# Fitting a nanobody to a helical surface of glutathione S-transferase

This site on glutathione S-transferase mixed hydrophobic helical side chains with acidic residues and exposed loop backbone. A binder had to cover the nonpolar surface without leaving polar groups buried and unpaired. The structures and binding effects described here were all computed, not measured.

Target sequence: MSLNPIYLYVGADYVSAFAMSAFVALKEKGLRFELRTVDLKNKEQHSSAYREISITRRIPTLLHGDFALSESSAIAEYLDEVYPTPKHATVLPADREMRALARQLQAWIRSDFMPLKSERQADRIYFPESVKPLSEPAQLACDKLLAAADQLIRDDRYGVFGDWCIADTDFALMLNRLVACGDPVPPKIVRYIERQWSRSSVQQWVNQVRG

Starting nanobody: QVQLVESGGGLVQAGDSLRLSCAASGRTDSVNVMAWFRQAPGKEREFVAAIKLKILFPYYADSVRGRFTISKDNAKNTVNLRMNSLKSEDTAIYYCAAGLSDDSDLVYDPDAYDYWGQGTQVTVSS

Computed backbone of the complex, before any changes:
Amino acid sequence: MSLNPIYLYVGADYVSAFAMSAFVALKEKGLRFELRTVDLKNKEQHSSAYREISITRRIPTLLHGDFALSESSAIAEYLDEVYPTPKHATVLPADREMRALARQLQAWIRSDFMPLKSERQADRIYFPESVKPLSEPAQLACDKLLAAADQLIRDDRYGVFGDWCIADTDFALMLNRLVACGDPVPPKIVRYIERQWSRSSVQQWVNQVRG
Amino acid sequence: QVQLVESGGGLVQAGDSLRLSCAASGRTDSVNVMAWFRQAPGKEREFVAAIKLKILFPYYADSVRGRFTISKDNAKNTVNLRMNSLKSEDTAIYYCAAGLSDDSDLVYDPDAYDYWGQGTQVTVSS
Repeated sequence: MSLNPIYLYVGADYVSAFAMSAFVALKEKGLRFELRTVDLKNKEQHSSAYREISITRRIPTLLHGDFALSESSAIAEYLDEVYPTPKHATVLPADREMRALARQLQAWIRSDFMPLKSERQADRIYFPESVKPLSEPAQLACDKLLAAADQLIRDDRYGVFGDWCIADTDFALMLNRLVACGDPVPPKIVRYIERQWSRSSVQQWVNQVRG
Repeated sequence: QVQLVESGGGLVQAGDSLRLSCAASGRTDSVNVMAWFRQAPGKEREFVAAIKLKILFPYYADSVRGRFTISKDNAKNTVNLRMNSLKSEDTAIYYCAAGLSDDSDLVYDPDAYDYWGQGTQVTVSS
């Protein structure tokens, strides 16, 4: 298993939140992998070649030897199981209750906030074009998100659950949709996003050439 | 050792949009932050927006938040300021600045910037 090659398939535009999550998980664990791109603009994800790699035809997809796995949260769990402590840092909290809350946060970000996500898409972090003011449903979603962030984020700890975990990257990305577009965000939350964005793993994704 | 060249200024009507660009050349690998400042006649130079280049993280003055966006074009090594819903109060000379410090507390301070462009005039008529 440790001798099997690792490939991570991502969109060639490097804008997907979920691709970033999987990339960051691999980097934080110190794993060697080859980053491969799928040209979503020309619909390569629907090609017969990509179907042989990923049965879901989605990005991100991890390929570990002959084993293929989509869904960034599933990938993070798999990597923690296969590459455990002490040899590799975990990306989820060691404490079982904190680990459960980290999974809750990841799942909640995926399942909620659609009006906000529609009007503040993740690509805006890299291409912060003029945006319209949030619609009423999107503003309600934004208020809900910021209220939760205010409750969860503390200046006296690095991550929401203590030390860094992958849910901090995912949460910071969800919140950074607002900062990137110039929406009002309280200073405590801005400081949280900035420290998450300052991680070497995140910088390596953010500094991919796009264009 | 770093040269900054602004472009894109001009005369526009209130409500219009304009895009400023700042091209950085020379020894740019040490630059950690690029910013826009503006100076209206008879006023002090004031902060408009900044971007930390390594993390692509933006900062905005309250007076422009929601109307202006700052971005970096990695392919062209330029920083852009997209200005929407322009008001007569936005009339000023806009200066590009580059700083070597990565201290987030200093992004708003013009004295923390090591290199400056010559400025480009933006005039917003009513």

Numbering is sequential along each chain rather than by an antibody scheme. Below, residues numbered 125 and above belong to the target, and the rest to the nanobody.

Initially, the nanobody's CDR2 lay against the target's helices, with Lys52, Tyr59 and CDR3's Ser104 pairing with Glu194, while framework residues met the neighbouring loops. Each candidate was built on and compared with the template, the best design so far.

## 1. I55Y

In CDR2, Ile55 packed against the target's Trp197 and Gln203. Tyrosine greatly reduced predicted binding, and no reliable pose emerged. Its hydroxyl may have been hard to accommodate, but there were no contacts to confirm this.

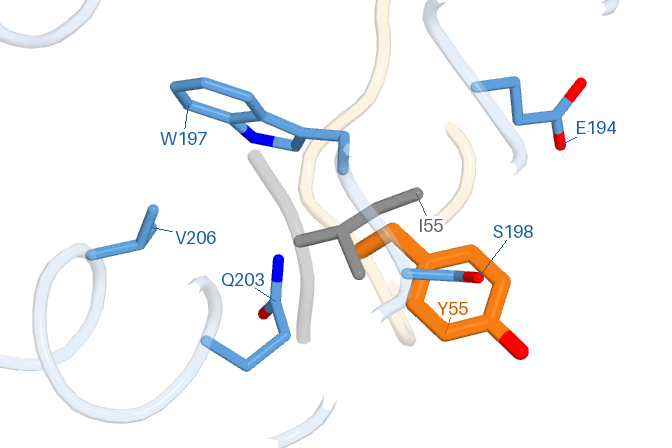
I55Y beside the target's Trp197 and Gln203, with the old side chain gray, the new one orange and target residues blue. In every panel, a dashed line is a polar contact in that particular model; a bond that most other predictions lack is treated as absent in the text.

## 2. K54N + P58R

Within the same loop, Lys54 made a backbone hydrogen bond to the target's Asn207, and Pro58 rested on Val179. The predicted effect was strongly negative, with no dependable placement. A charge beside Val179 could have been costly, although the substitutions were not separated.

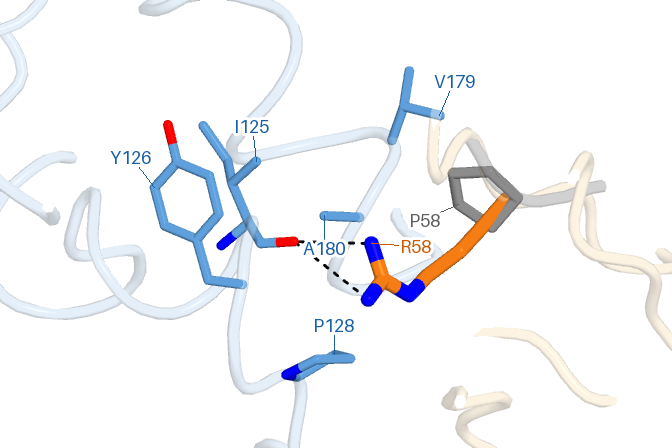
P58R near the target's Pro128, Val179 and Ala180.

## 3. L53Q

Leu53 of CDR2 only grazed the target's Asn207. Predicted binding improved, and this candidate became the template. Gln53 was equally peripheral, but framework residues Arg19, Ser71 and Arg82 gained contacts with the target's Glu129. Any benefit was probably indirect.

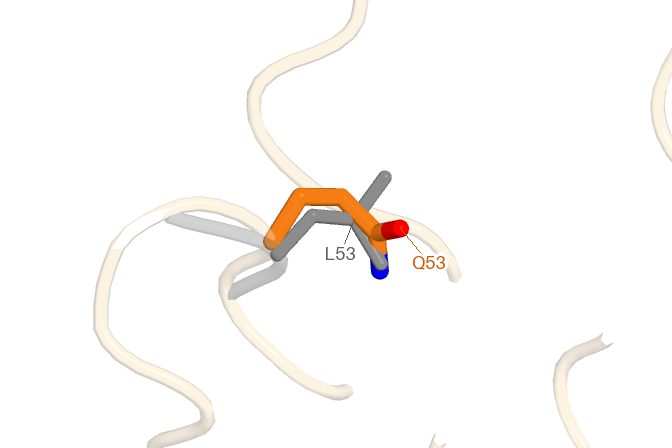
L53Q, with no target residue close enough to draw.

## 4. L56I + P58M

Leu56 in CDR2 lay against the target's Val206, and Pro58 against Val179. The pair was predicted to destabilize the complex severely. Met58 reached Pro128 and Ala180, but Ile56 merely brushed Trp197 and Val206, and Arg19 lost its salt bridge to Glu129. Branching close to the backbone may have spoiled the fit at 56.

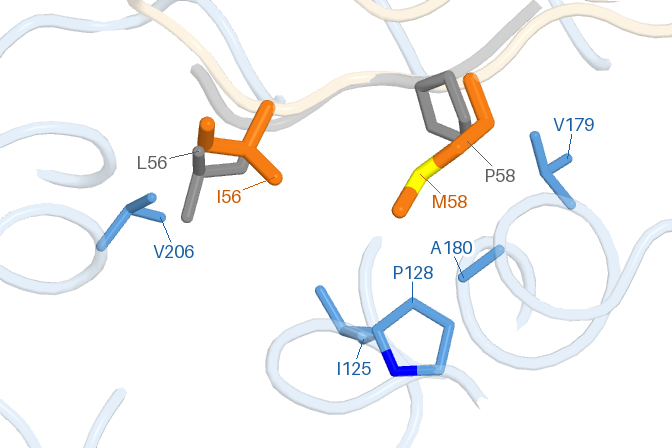
P58M + L56I among the target's Pro128, Val179, Ala180 and Val206.

## 5. L56F + F57E

Leu56 touched the target's Val206, while neighbouring Phe57 covered Val179, Val190, Ile193 and Glu194. Predicted binding fell sharply, and no credible pose remained. Glutamate would put a negative charge on hydrophobic surface beside another carboxylate, a plausible cause, though the added bulk at 56 could also have mattered.

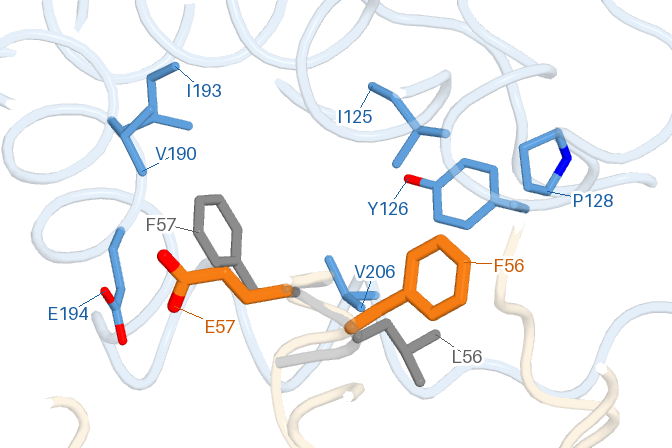
F57E + L56F laid onto the template's pose, near the target's Val190, Ile193, Glu194 and Val206.

## 6. V31T + N32K + I55F + P58Y

Val31 and Asn32 in CDR1 had no steady target contacts; Ile55 met Trp197 and Gln203, and Pro58 met Val179. The predicted effect was positive, and all four substitutions entered the template.

Phe55 spread across the target's Glu194, Trp197, Ser198 and Gln203, with backbone hydrogen bonds to Trp197 and Gln203. Tyr58 packed against Pro128 and Ala180 and hydrogen-bonded to the Ile125 backbone. Between them, Leu56 gained Tyr126 and a backbone hydrogen bond to Trp197, and Phe57 also reached Trp197, although Lys54 lost its bond to Asn207. The new rings probably seated CDR2 more fully, since CDR1 stayed out of contact, but this candidate could not apportion credit.

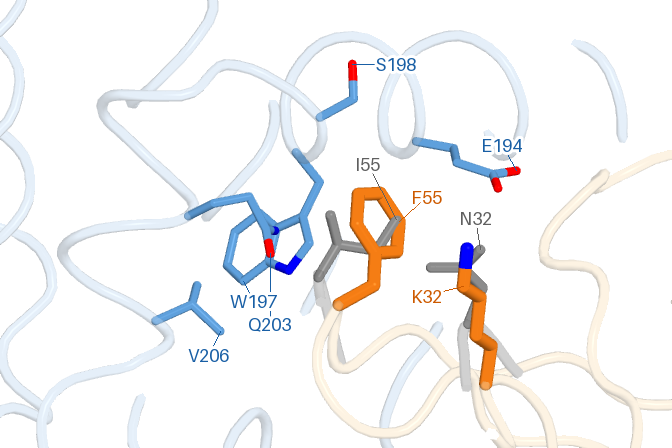
I55F + N32K, with the target's Glu194, Trp197, Ser198 and Gln203.

## 7. K54R + F55G + F57R + S104P

Lys54 skimmed the target's Gln203, Val206 and Asn207, both phenylalanines packed against the helices, and Ser104 hydrogen-bonded to Glu194. Predicted binding was drastically reduced, without a trustworthy pose. Removing both rings and a hydroxyl together presumably left too little to hold the loop in place.

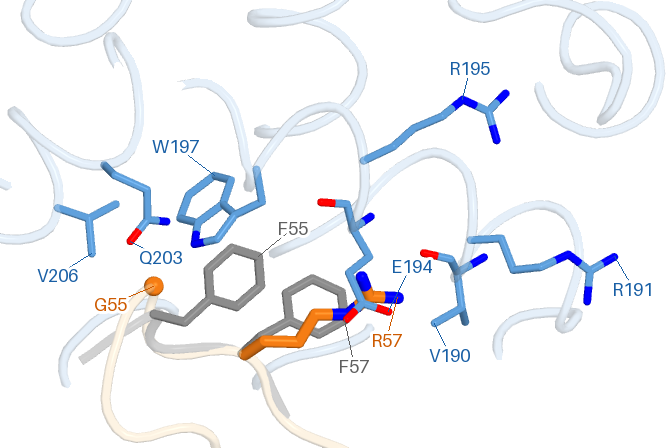
F57R + F55G laid onto the template's pose, beside the target's Val190, Glu194, Trp197 and Gln203.

## 8. Q53L + Y108P

Neither Gln53 in CDR2 nor Tyr108 in CDR3 steadily touched the target. These substitutions were predicted to stabilize the complex, and both were carried forward, restoring the original leucine. Neither new residue made steady contact, although Phe57 gained the target's Asn176. Proline might have stiffened CDR3, but the contacts did not explain the result.

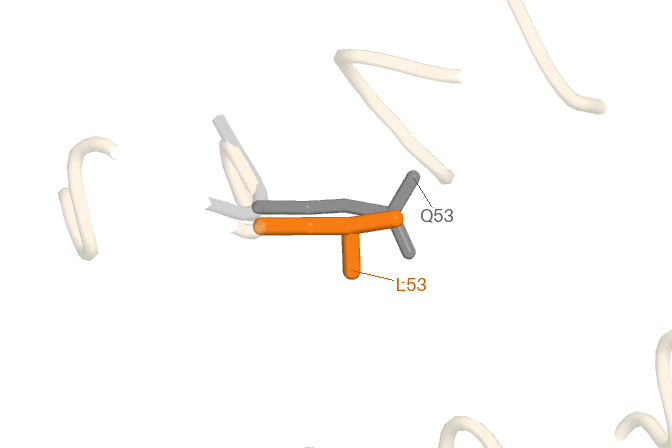
Q53L, with no target residue within drawing distance.

## 9. F55T + Y59I

Phe55 covered the target's surface around Trp197, and CDR2's Tyr59 both packed against and hydrogen-bonded to Glu194. The predicted effect was large and negative. Thr55 retained only Gln203 packing and the backbone bond to Trp197, while Ile59 made no steady contact. Lost ring surface and a lost partner for the carboxylate probably both contributed.

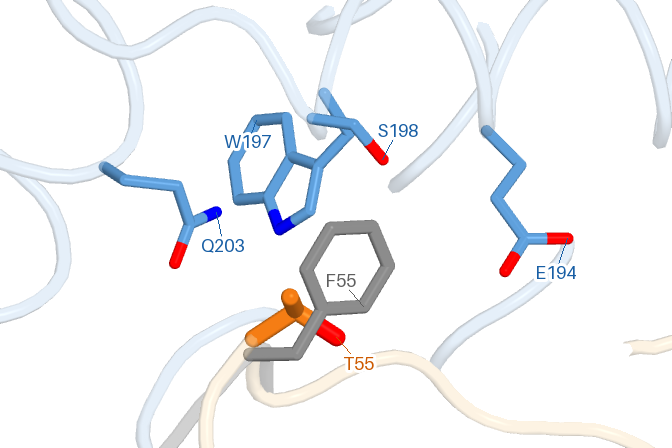
F55T beside the target's Glu194, Trp197, Ser198 and Gln203.

## 10. F57L

Phe57 sat among the target's Asn176, Val179, Val190, Ile193, Glu194 and Trp197. Leucine alone reduced predicted binding substantially. It reached only Glu194 and Trp197, and Phe55 lost its packing against those same residues. Hydrophobicity was apparently insufficient: the smaller side chain left the aliphatic patch uncovered and seemed to unsettle its neighbour.

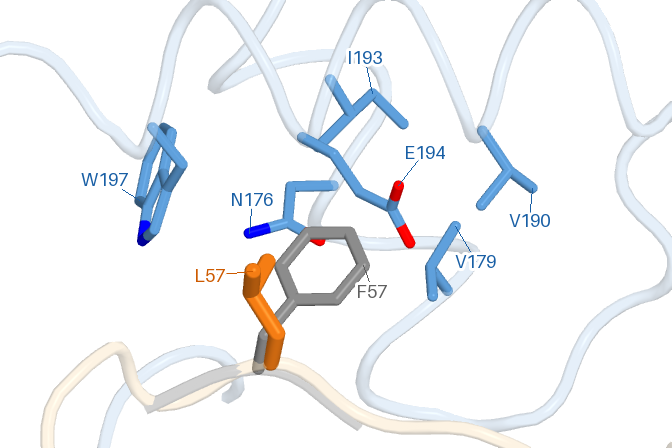
F57L among the target's Val179, Val190, Ile193, Glu194 and Trp197.

## 11. F55L + F57I

Both phenylalanines touched the target's Glu194 and Trp197, with Phe55 extending toward Gln203 and Phe57 toward Val179. Their replacement was predicted to destabilize the complex greatly. Leu55 kept only Gln203, Ile57 kept only Glu194 and Trp197, and Leu56 lost its backbone hydrogen bond. Branched side chains seemed unable to match the rings' reach.

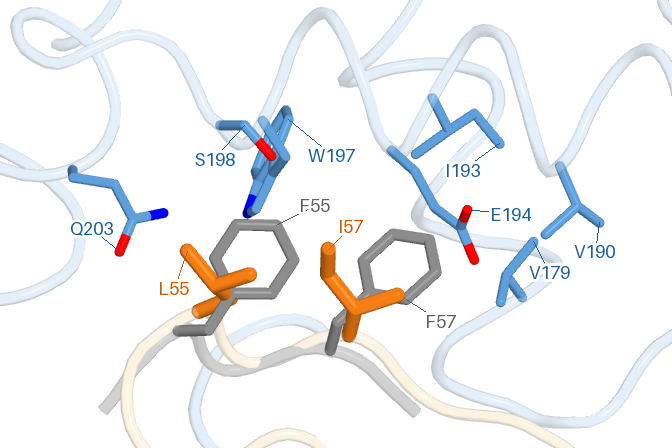
F55L + F57I near the target's Val179, Ile193, Trp197 and Gln203.

## 12. F55I + Y58P

Phe55 lay across the target's Trp197 region, while Tyr58 engaged Ile125, Pro128 and Ala180. Restoring the starting residues had a strongly negative predicted effect. Ile55 returned to Trp197 and Gln203, Pro58 returned to Val179, and Leu56 lost Tyr126 and its bond to Trp197. This supported crediting the aromatic pair for candidate 6.

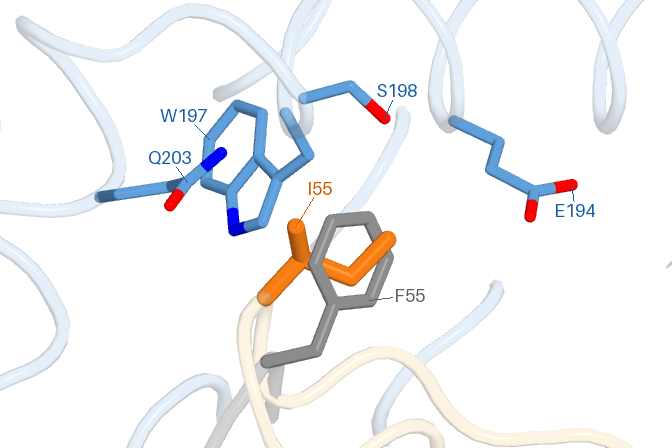
F55I with the target's Glu194, Trp197, Ser198 and Gln203.

## 13. F55H + L56S + Y58Q + S104R

Phe55, Leu56 and Tyr58 packed against target residues including Trp197, Val206 and Pro128, respectively, and Ser104 bonded to Glu194. Predicted binding dropped steeply, and the placement became uncertain. Making so much of CDR2 polar probably sacrificed hydrophobic burial, though no single substitution could be blamed.

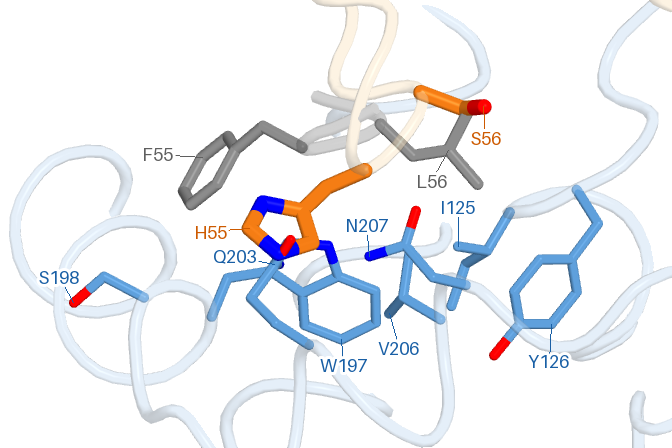
F55H + L56S laid onto the template's pose, near the target's Tyr126, Trp197, Gln203 and Val206.

## 14. F55H

Phe55 contacted the target's Glu194, Trp197, Ser198 and Gln203. With histidine, predicted binding was reduced. The backbone hydrogen bonds survived, but packing shrank to Gln203, and Phe57 lost Asn176. The smaller, more polar ring apparently preserved the loop's course without covering the same surface.

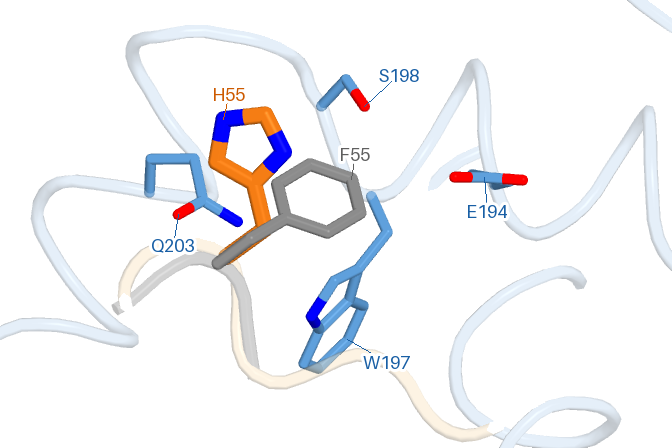
F55H against the target's Glu194, Trp197, Ser198 and Gln203.

## 15. F55D + F57L

Phe55 and Phe57 flanked the target's Glu194 and Trp197. This pair of substitutions was predicted to destabilize the complex markedly. Asp55 packed only against Gln203, Leu57 again missed the aliphatic patch, and Lys52 lost its salt bridge to Glu194. The added carboxylate may have disturbed that pairing, but F57L had already carried a large predicted penalty alone.

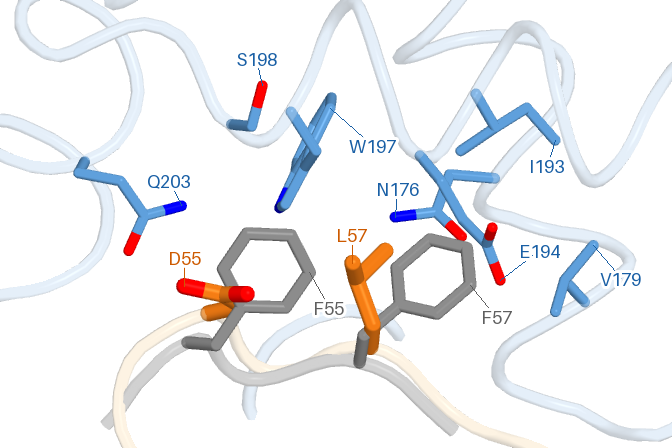
F57L + F55D near the target's Val179, Glu194, Trp197 and Gln203.

## 16. F57W + Y59F

Phe57 covered the target's patch around Val179 and Ile193, and Tyr59 hydrogen-bonded to Glu194. Predicted binding was greatly reduced. Trp57 kept much of the packing and hydrogen-bonded to Asn176, but the pose shifted, Phe55 lost its backbone bond to Trp197, and Phe59 had no steady contact. Either the oversized indole or the missing hydroxyl could have been responsible.

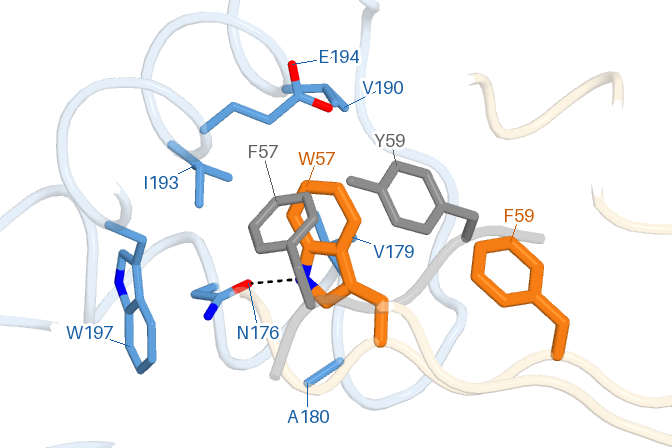
F57W + Y59F among the target's Asn176, Val179, Ile193 and Glu194.

## 17. T31V + F55V + Y58L + A112E

Thr31 in CDR1 and Ala112 in CDR3 lacked steady contacts, whereas Phe55 and Tyr58 engaged the target around Trp197 and Pro128. The predicted effect was severely negative, leaving no convincing pose. Losing both rings was the likeliest cause, consistent with candidate 12.

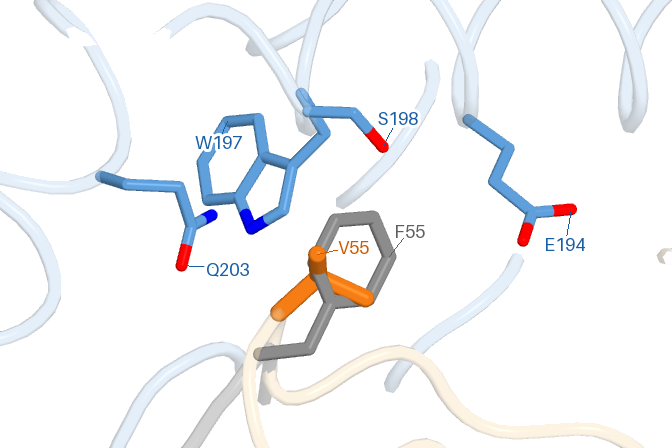
F55V beside the target's Glu194, Trp197, Ser198 and Gln203.

## 18. F55I

Phe55 spanned the target's surface from Glu194 to Gln203. Isoleucine reduced predicted binding. It kept Gln203 packing and the backbone bond to Trp197, while framework residues Arg19 and Tyr60 lost polar contacts with Glu129 and Ala180. The predicted penalty was milder than in candidate 12, suggesting that Phe55 and Tyr58 each contributed.

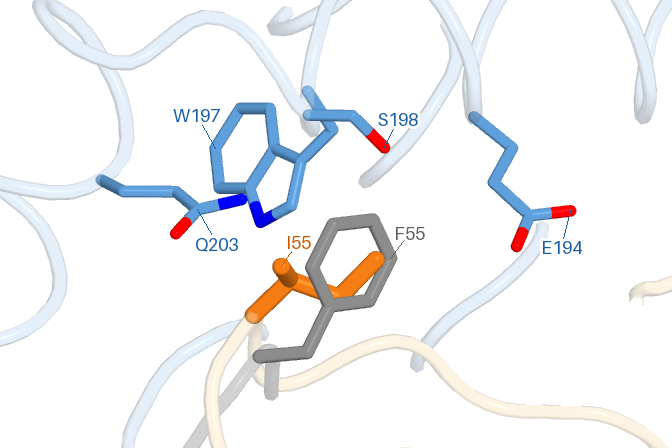
F55I near the target's Glu194, Trp197, Ser198 and Gln203.

## What the target wanted

Candidate 8 was the best overall, with a confidently modelled interface and predicted binding greatly improved over the start. It carried V31T + N32K + I55F + P58Y + Y108P.

Final nanobody: QVQLVESGGGLVQAGDSLRLSCAASGRTDSTKVMAWFRQAPGKEREFVAAIKLKFLFYYYADSVRGRFTISKDNAKNTVNLRMNSLKSEDTAIYYCAAGLSDDSDLVPDPDAYDYWGQGTQVTVSS

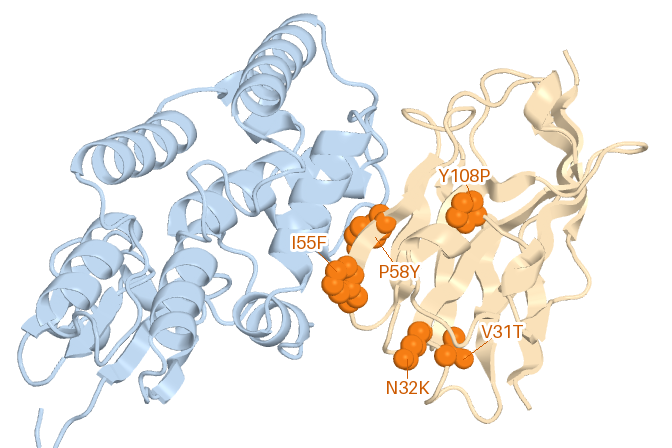
The final complex, with the target pale blue, the nanobody pale orange and side chains differing from the start as orange spheres.

The predictions favored an aromatic CDR2, with the clearest evidence for Phe57 on the target's Val179, Val190 and Ile193, and Phe55 across Trp197 and Gln203. They also favored Tyr58, packing against Pro128 while bonding to the Ile125 backbone, and Leu56 against Tyr126 and Val206, although neither position was changed alone.

Around this core, the best model paired the target's Glu194 with Lys52, Tyr59 and Ser104, and Glu129 with Arg19. Framework residues Tyr60, Gly66 and Asn84 hydrogen-bonded to the target's backbone. These polar contacts were not tested individually, and the retained CDR1 and CDR3 substitutions had no steady contacts of their own.

The predictions argued against smaller or charged side chains at 55 and 57, and against removing Tyr59's hydroxyl. Size alone was no remedy, since the candidates carrying Tyr55 or Trp57 also had much weaker predicted binding. The favored solution was closely fitting phenyl rings on the hydrophobic surface, with hydrogen-bond donors placed beside the target's carboxylates and exposed backbone.